Design review of a nanobody against an Ornithobacterium rhinotracheale DUF721 domain-containing protein

Target sequence: MKKKQNLVSLAEGLSNFVDKYGYRNQVKESQVIDAWHVQMGDFVKNMTETIFVKNQVLYVRLTSPAFKSEFSYGKAKIIAHINESLGEEYLKDVHFI

Starting nanobody (VHH, 118 residues): EVQLVESGGGLVQPGRSLTLSCAASGFTVDPIAMGWYRQAPGKQRELVAAILRSGIDYADSVKGRFTISRDNAKNSIYLQMNSLRPEDTALYYCAAFTESPTRFLDYWGQGTQVTVSS

Predicted complex (target, then binder):
Amino acid sequence: MKKKQNLVSLAEGLSNFVDKYGYRNQVKESQVIDAWHVQMGDFVKNMTETIFVKNQVLYVRLTSPAFKSEFSYGKAKIIAHINESLGEEYLKDVHFI
Amino acid sequence: EVQLVESGGGLVQPGRSLTLSCAASGFTVDPIAMGWYRQAPGKQRELVAAILRSGIDYADSVKGRFTISRDNAKNSIYLQMNSLRPEDTALYYCAAFTESPTRFLDYWGQGTQVTVSS
């Protein structure tokens, strides 16, 4: 009884952690991508080839080397605007790939 | 009120040239970027050329044929289009990307039609 209850509780606790962490992380990552599109408008959306979030870092591939350079210099403002849109300090960095 | 007004579009024969102009007004700060986009029927809008302080970019399909330039005194950008081809046929948009204290902003003109046809 005690072993069975402990195993179920541990397994339930691990399952709940994985589900909560994974679901919350996917929601936050989607919110970051949505905030990028809202902040950057159609101007940047039309040149965005690839966009994803990993480990609280936004990765963006742009079709334009000049915009990649410009936004790399200005990424602190980009991070600030996205985090303000999220209402929390979630995004740590932006990498232009 | 920010306004972008394109002009210079028209019908031309293959191999000929056109110059597009975009007059910008109403900016309180200099845009981060200005550029030209085009959209052919049934296709997605694509970047043609852009000018920033960090440089100038062109789509591969127009390199060597198109030249973007900027006249800061007139707050205008231009697109010189040489050696025009039928595949350059599209609605050409002037666009600007700028920043306010709280967010980034884009602005778009209504577009000017370029048709390259025999």

The site was mostly helical. In the starting model, the binder's F97 and F104 lay against a nonpolar patch formed by the target's M40, F43, V44, F71 and I78, while its D106 met the target backbone at D42 and F43. CDR2 covered the target's S64, A66, F67 and E70, and the framework residues Y37 and W108 also touched the target's F43. Residues are numbered sequentially along each chain, without an antibody numbering scheme.

All structures and binding effects described here were computed, and none was measured. Each step made one or two changes to the parent, meaning the best design up to that point.

The first step was S54R in CDR2, where the serine had hydrogen-bonded to the target's E70 and the backbone of A66. Against the starting design, the variant ranked higher for predicted binding. The arginine formed a salt bridge with E70 and lay against the target's Y73, so its positive charge and longer reach probably both suited this edge of the site. S54R was carried forward.

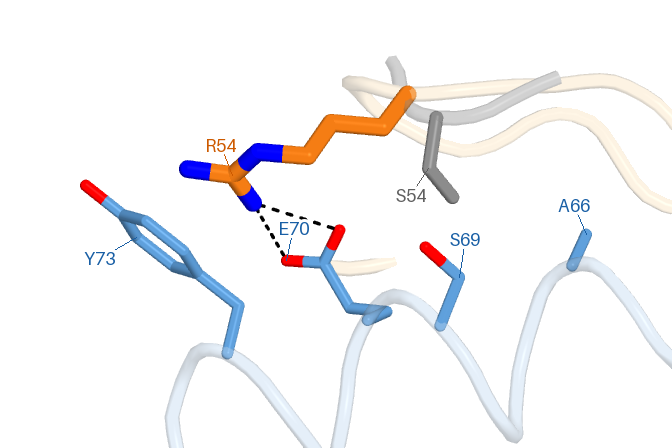
S54R near the target's A66, S69, E70 and Y73, with the old side chain gray, the new one orange and target residues blue, as in all close-ups. Only one of the repeated predictions is pictured each time, with dashes for its possible hydrogen bonds; only those that persist from model to model count as bonds in the text.

Next came A33N+R103L. The binder's A33 had rested against the target's F43 and F67, and R103 had hydrogen-bonded to the target backbone at V38. This design was predicted to underperform the parent by a wide margin and was dropped. It could not be placed reliably on the target, so its contacts were unknown. A polar amide may have fitted poorly beside two aromatic rings, or the loss of the arginine's bond may have mattered.

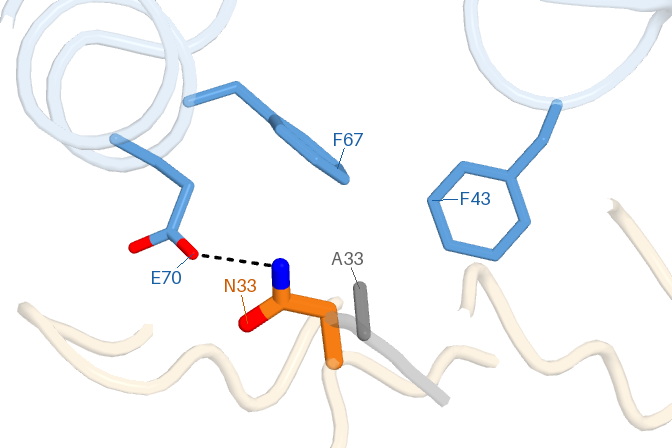
A33N beside the target's F43, F67 and E70.

I56R+F104L altered two loops. I56 in CDR2 had only grazed the target's A66, whereas F104 in CDR3 had contacted the target's Q39, M40, I78 and H81 and bonded to Q39 through its own backbone. The pair sharply lowered predicted binding and was discarded. No dependable complex emerged. Leucine may have covered the patch less well than the ring, but the added charge at position 56 could also have been responsible.

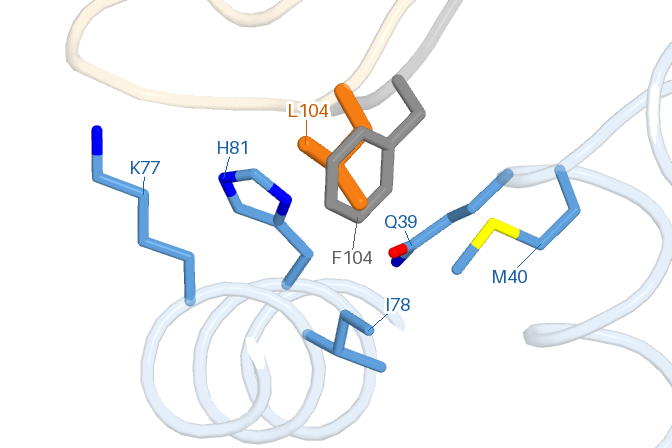
F104L among the target's Q39, M40, K77, I78 and H81.

A96Y+F104D replaced the same phenylalanine, along with a CDR3 alanine that had made slight contact with the target's F43. Following these changes, modelled binding was greatly reduced, and the parent stayed. The variant's position on the target was uncertain. A carboxylate beside nonpolar residues is usually costly, and a tyrosine in an alanine's space could have crowded the loop, but the two effects were not separated.

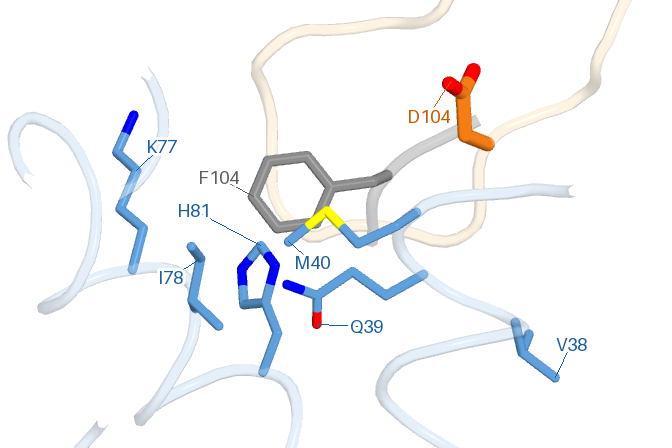
F104D with the target's V38, Q39, M40, K77, I78 and H81.

R103G alone removed the side chain that had bonded to the backbone of the target's V38. The variant ranked below the parent for computed binding and was set aside. The glycine only brushed the target's H81. The binder's E99 lost a hydrogen bond to H81, and its F104 lost both contact with H81 and the bond to the target's Q39. Despite some new packing elsewhere, the arginine seemed to have helped seat this part of CDR3 in this parent.

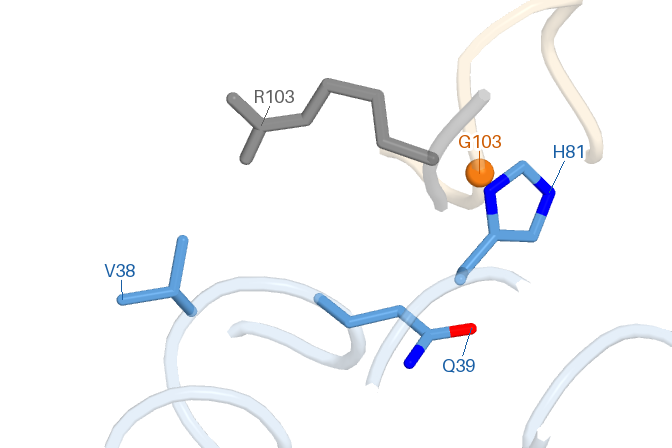
R103G near the target's V38, Q39 and H81.

A33R+M34W changed neighbours in CDR1. A33 had touched the target's F43 and F67, while M34 had scarcely reached F43. The binder carrying both was predicted to outperform the parent, and it became the new parent. R33 lay against the target's F67 and E70 and formed a salt bridge with the latter, while W34 remained marginal. The framework's Y37 and R45 gained packing with the target's N46, and its L47 with the target's M47, although the binder's I32, R54 and E99 each lost a packing contact. Arginine plausibly suited the spot because its hydrocarbon stem could cover a ring while its tip reached the acid.

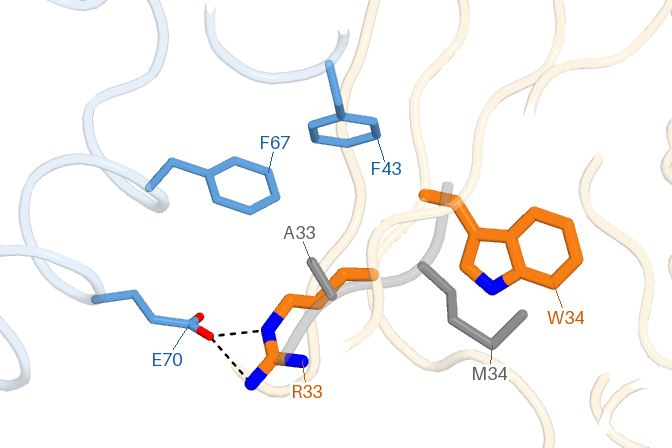
A33R+M34W beside the target's F43, F67 and E70.

D106V replaced the CDR3 aspartate that had sat against the target's G41 and F43 and hydrogen-bonded to the backbone of D42 and F43. Here the change lowered predicted binding steeply and was not kept. The model gave no trustworthy placement. The aspartate had probably been accepting bonds from exposed backbone NH groups at the start of a target helix, which valine cannot do.

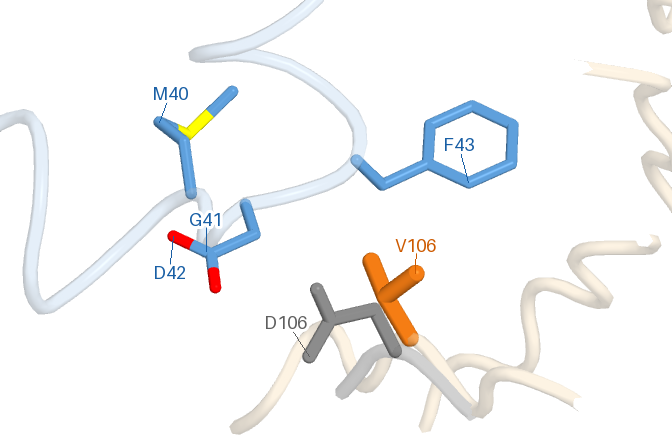
D106V laid onto the parent's pose, with the target's M40, G41, D42 and F43.

D57S+D106R exchanged that aspartate and another in CDR2. D57 had contacted the target's S64 and P65, with hydrogen bonds to S64 and the backbone of A66. After the double change, computed binding was much weaker, and the parent was retained. New contacts could not be assigned. Reversing the charge at position 106 might have been enough to explain the loss, so the cost of D57S remained unknown.

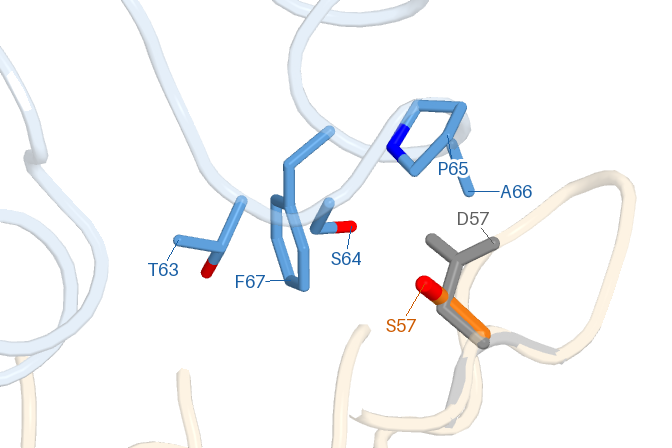
D57S overlaid on the parent's pose, beside the target's T63 through F67.

R33A restored the original alanine while keeping W34, removing the arginine that had touched the target's F67 and paired with its E70. Compared with the parent, the variant ranked lower for predicted binding, so R33 stayed. The alanine returned to the target's F43 and F67, and the framework's packing against the target's N46 and M47 disappeared. The binder's R53 picked up a salt bridge to E70, apparently without making up the difference. This step isolated a benefit from R33, at least alongside W34.

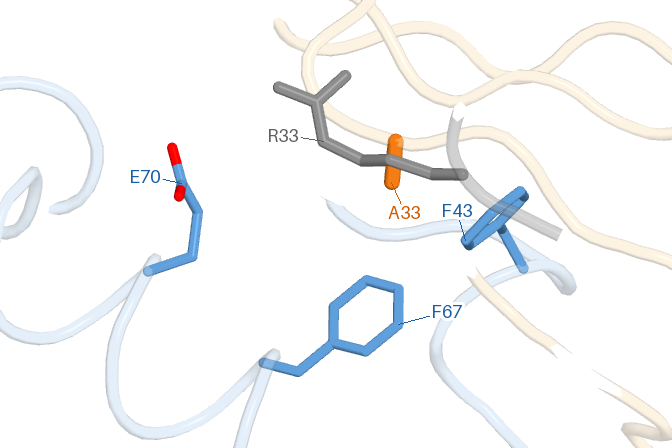
R33A next to the target's F43, F67 and E70.

L52S put a small polar residue in place of the CDR2 leucine that had covered the target's A66 and F67. This binder was predicted to fall far short of the parent and was dropped. Its bound arrangement was unresolved, but the likely cost was the loss of nonpolar cover over that part of the helix.

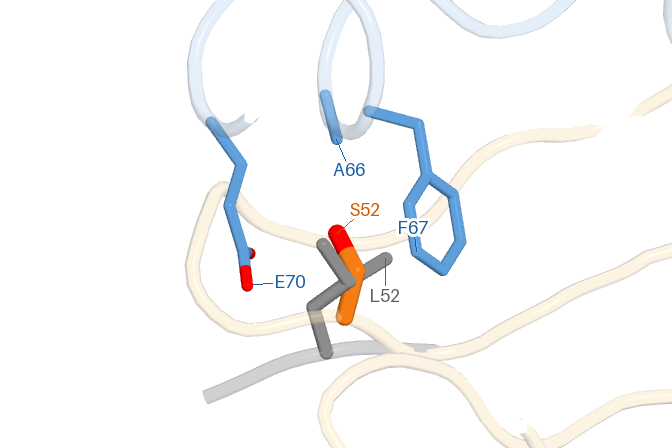
L52S laid onto the parent's pose, with the target's A66, F67 and E70.

D57N+D106A neutralized both aspartates, the first of which had bonded to the target's S64 and A66 and the second to its backbone at D42 and F43. The pair cut modelled binding heavily, leaving the parent in place. There was no reliable structure to inspect. Asparagine can still hydrogen-bond whereas an alanine side chain cannot, which made position 106 the likelier cause without clearing D57N.

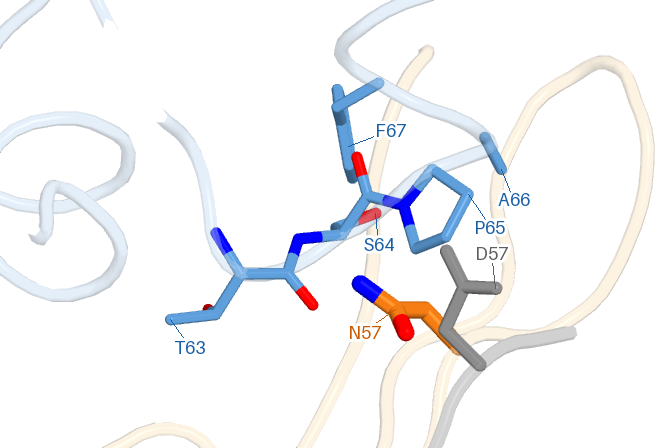
D57N superimposed on the parent's pose, near the target's T63 through F67.

L52V shortened the leucine over the target's A66 and F67 but kept it nonpolar. Following this change, predicted binding was about the same, and the parent kept its leucine. Valine held both contacts and also touched the target's E70, with some shifts in packing at the binder's R33 and F104. Taken with L52S, this suggested that nonpolar character mattered more here than exact length.

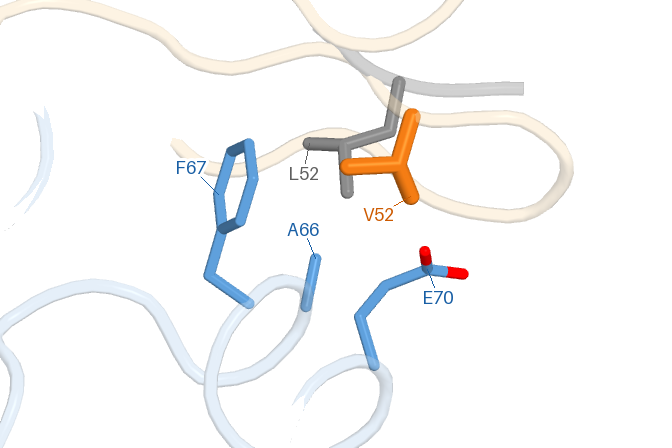
L52V against the target's A66, F67 and E70.

F97H+E99Y changed two CDR3 residues. F97 had nestled among the target's M40, F43, V44 and F71, and E99 had formed a salt bridge with the target's K77. The variant ranked far below the parent for computed binding and was discarded. It had no well-defined position on the target. A more polar ring in the hydrophobic patch was the likelier problem, although neither change was tried alone.

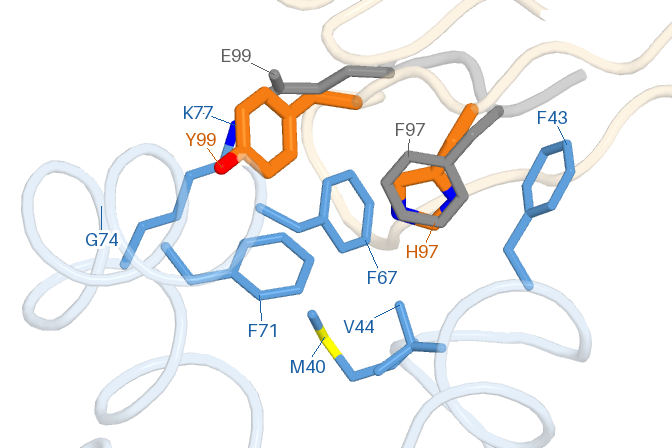
F97H+E99Y with the target's M40, F43, V44, F67, F71, G74 and K77.

D106I placed isoleucine where the aspartate had touched the target's G41 and bonded to its backbone at D42 and F43. The resulting binder was predicted to underperform the parent severely and was not kept. No credible complex was obtained. As with valine, nonpolar bulk seemed unable to stand in for the hydrogen bonds.

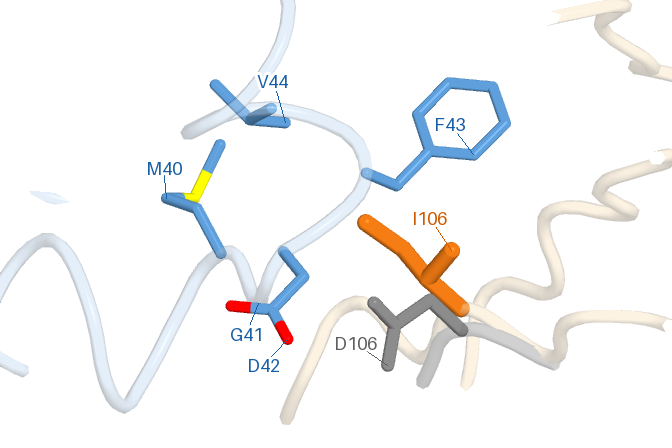
D106I laid onto the parent's pose, beside the target's M40 through V44.

R53P+R103G removed one arginine from CDR2 and one from CDR3, neither of which had a consistent target contact in this parent. Here the pair raised predicted binding, and both changes were carried forward. Neither new residue engaged the target steadily. The binder's R54 gained a hydrogen bond to the target's S69 and packing with S69 and E70, while its E99 lost the salt bridge to the target's K77. Proline may have shaped CDR2 in a way that favored R54, but the credit could not be assigned. R103G had been unfavorable earlier, perhaps because the arginine then still had a bond to lose.

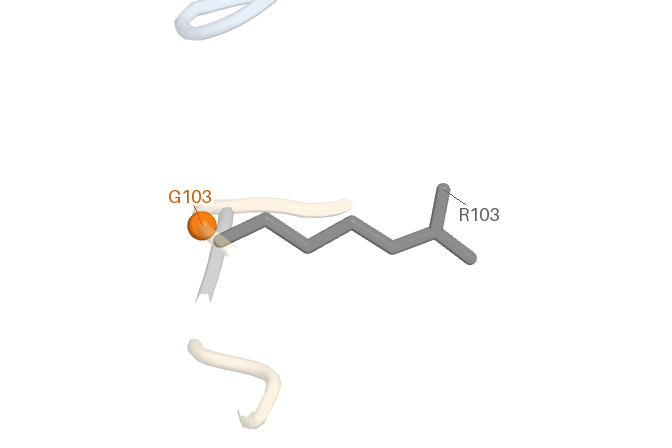
R103G, with no target residue close enough to be drawn.

R54S+F104G replaced an arginine that had contacted the target's S69, E70 and Y73, including a hydrogen bond and a salt bridge, and a phenylalanine that by then touched only the target's M40. After these changes, modelled binding was reduced, and the parent stood. The serine merely grazed the target's A66, while the glycine made a backbone-to-backbone hydrogen bond with the target's Q39. Losing the arginine's contacts probably contributed, in line with the first step. The complex could still be modelled without the ring at position 104.

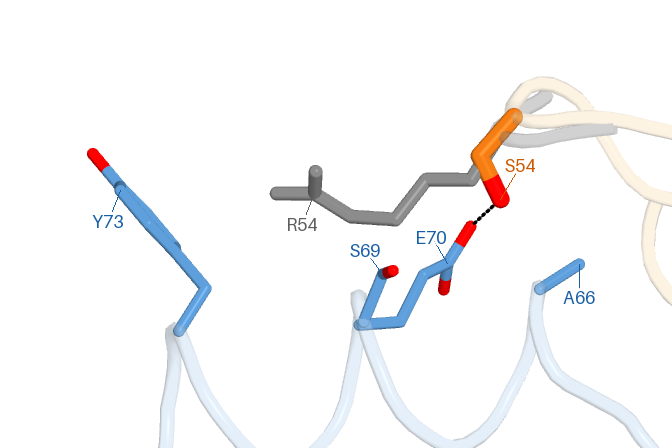
R54S near the target's A66, S69, E70 and Y73.

The best design overall carried A33R+M34W+R53P+S54R+R103G. It ranked far above the starting nanobody for predicted binding, and its interface was modelled with confidence.

Final sequence: EVQLVESGGGLVQPGRSLTLSCAASGFTVDPIRWGWYRQAPGKQRELVAAILPRGIDYADSVKGRFTISRDNAKNSIYLQMNSLRPEDTALYYCAAFTESPTGFLDYWGQGTQVTVSS

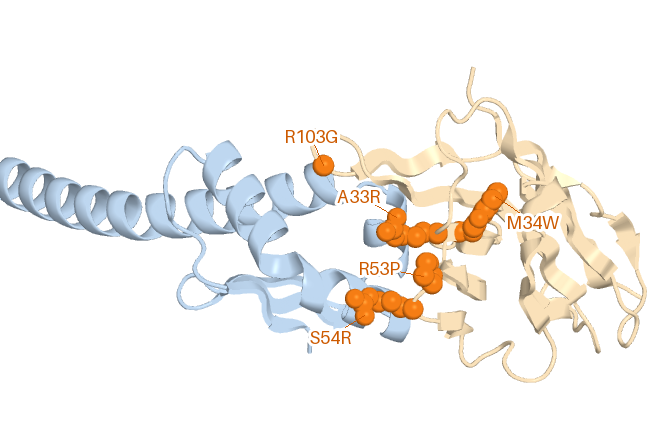
The whole final complex, with the target pale blue, the binder pale orange and the side chains that differ from the start as orange spheres.

The predictions favored a binder with arginines at positions 33 and 54, both paired with the target's E70 while lying against its F67 and Y73, respectively. They also favored aspartate at binder position 106, facing the target backbone at D42 and F43, and leucine or valine at position 52, over the target's A66 and F67. Each of these preferences was supported by a single change. The case for keeping the binder's F97 in the hydrophobic patch and its D57 beside the target's S64 rested on contacts and paired changes. Its Y37, R45, L47 and W108 added framework contacts but were never varied.

The changes to avoid, by these predictions, were nonpolar or positive replacements for the binder's D106, a small polar residue at position 52, and a return to short side chains at 33 or 54. Every design that replaced the binder's F104 also ranked lower, though always with a second change present. Glycine at position 103 appeared in both a loss and a gain, so its value seemed to depend on the rest of the binder.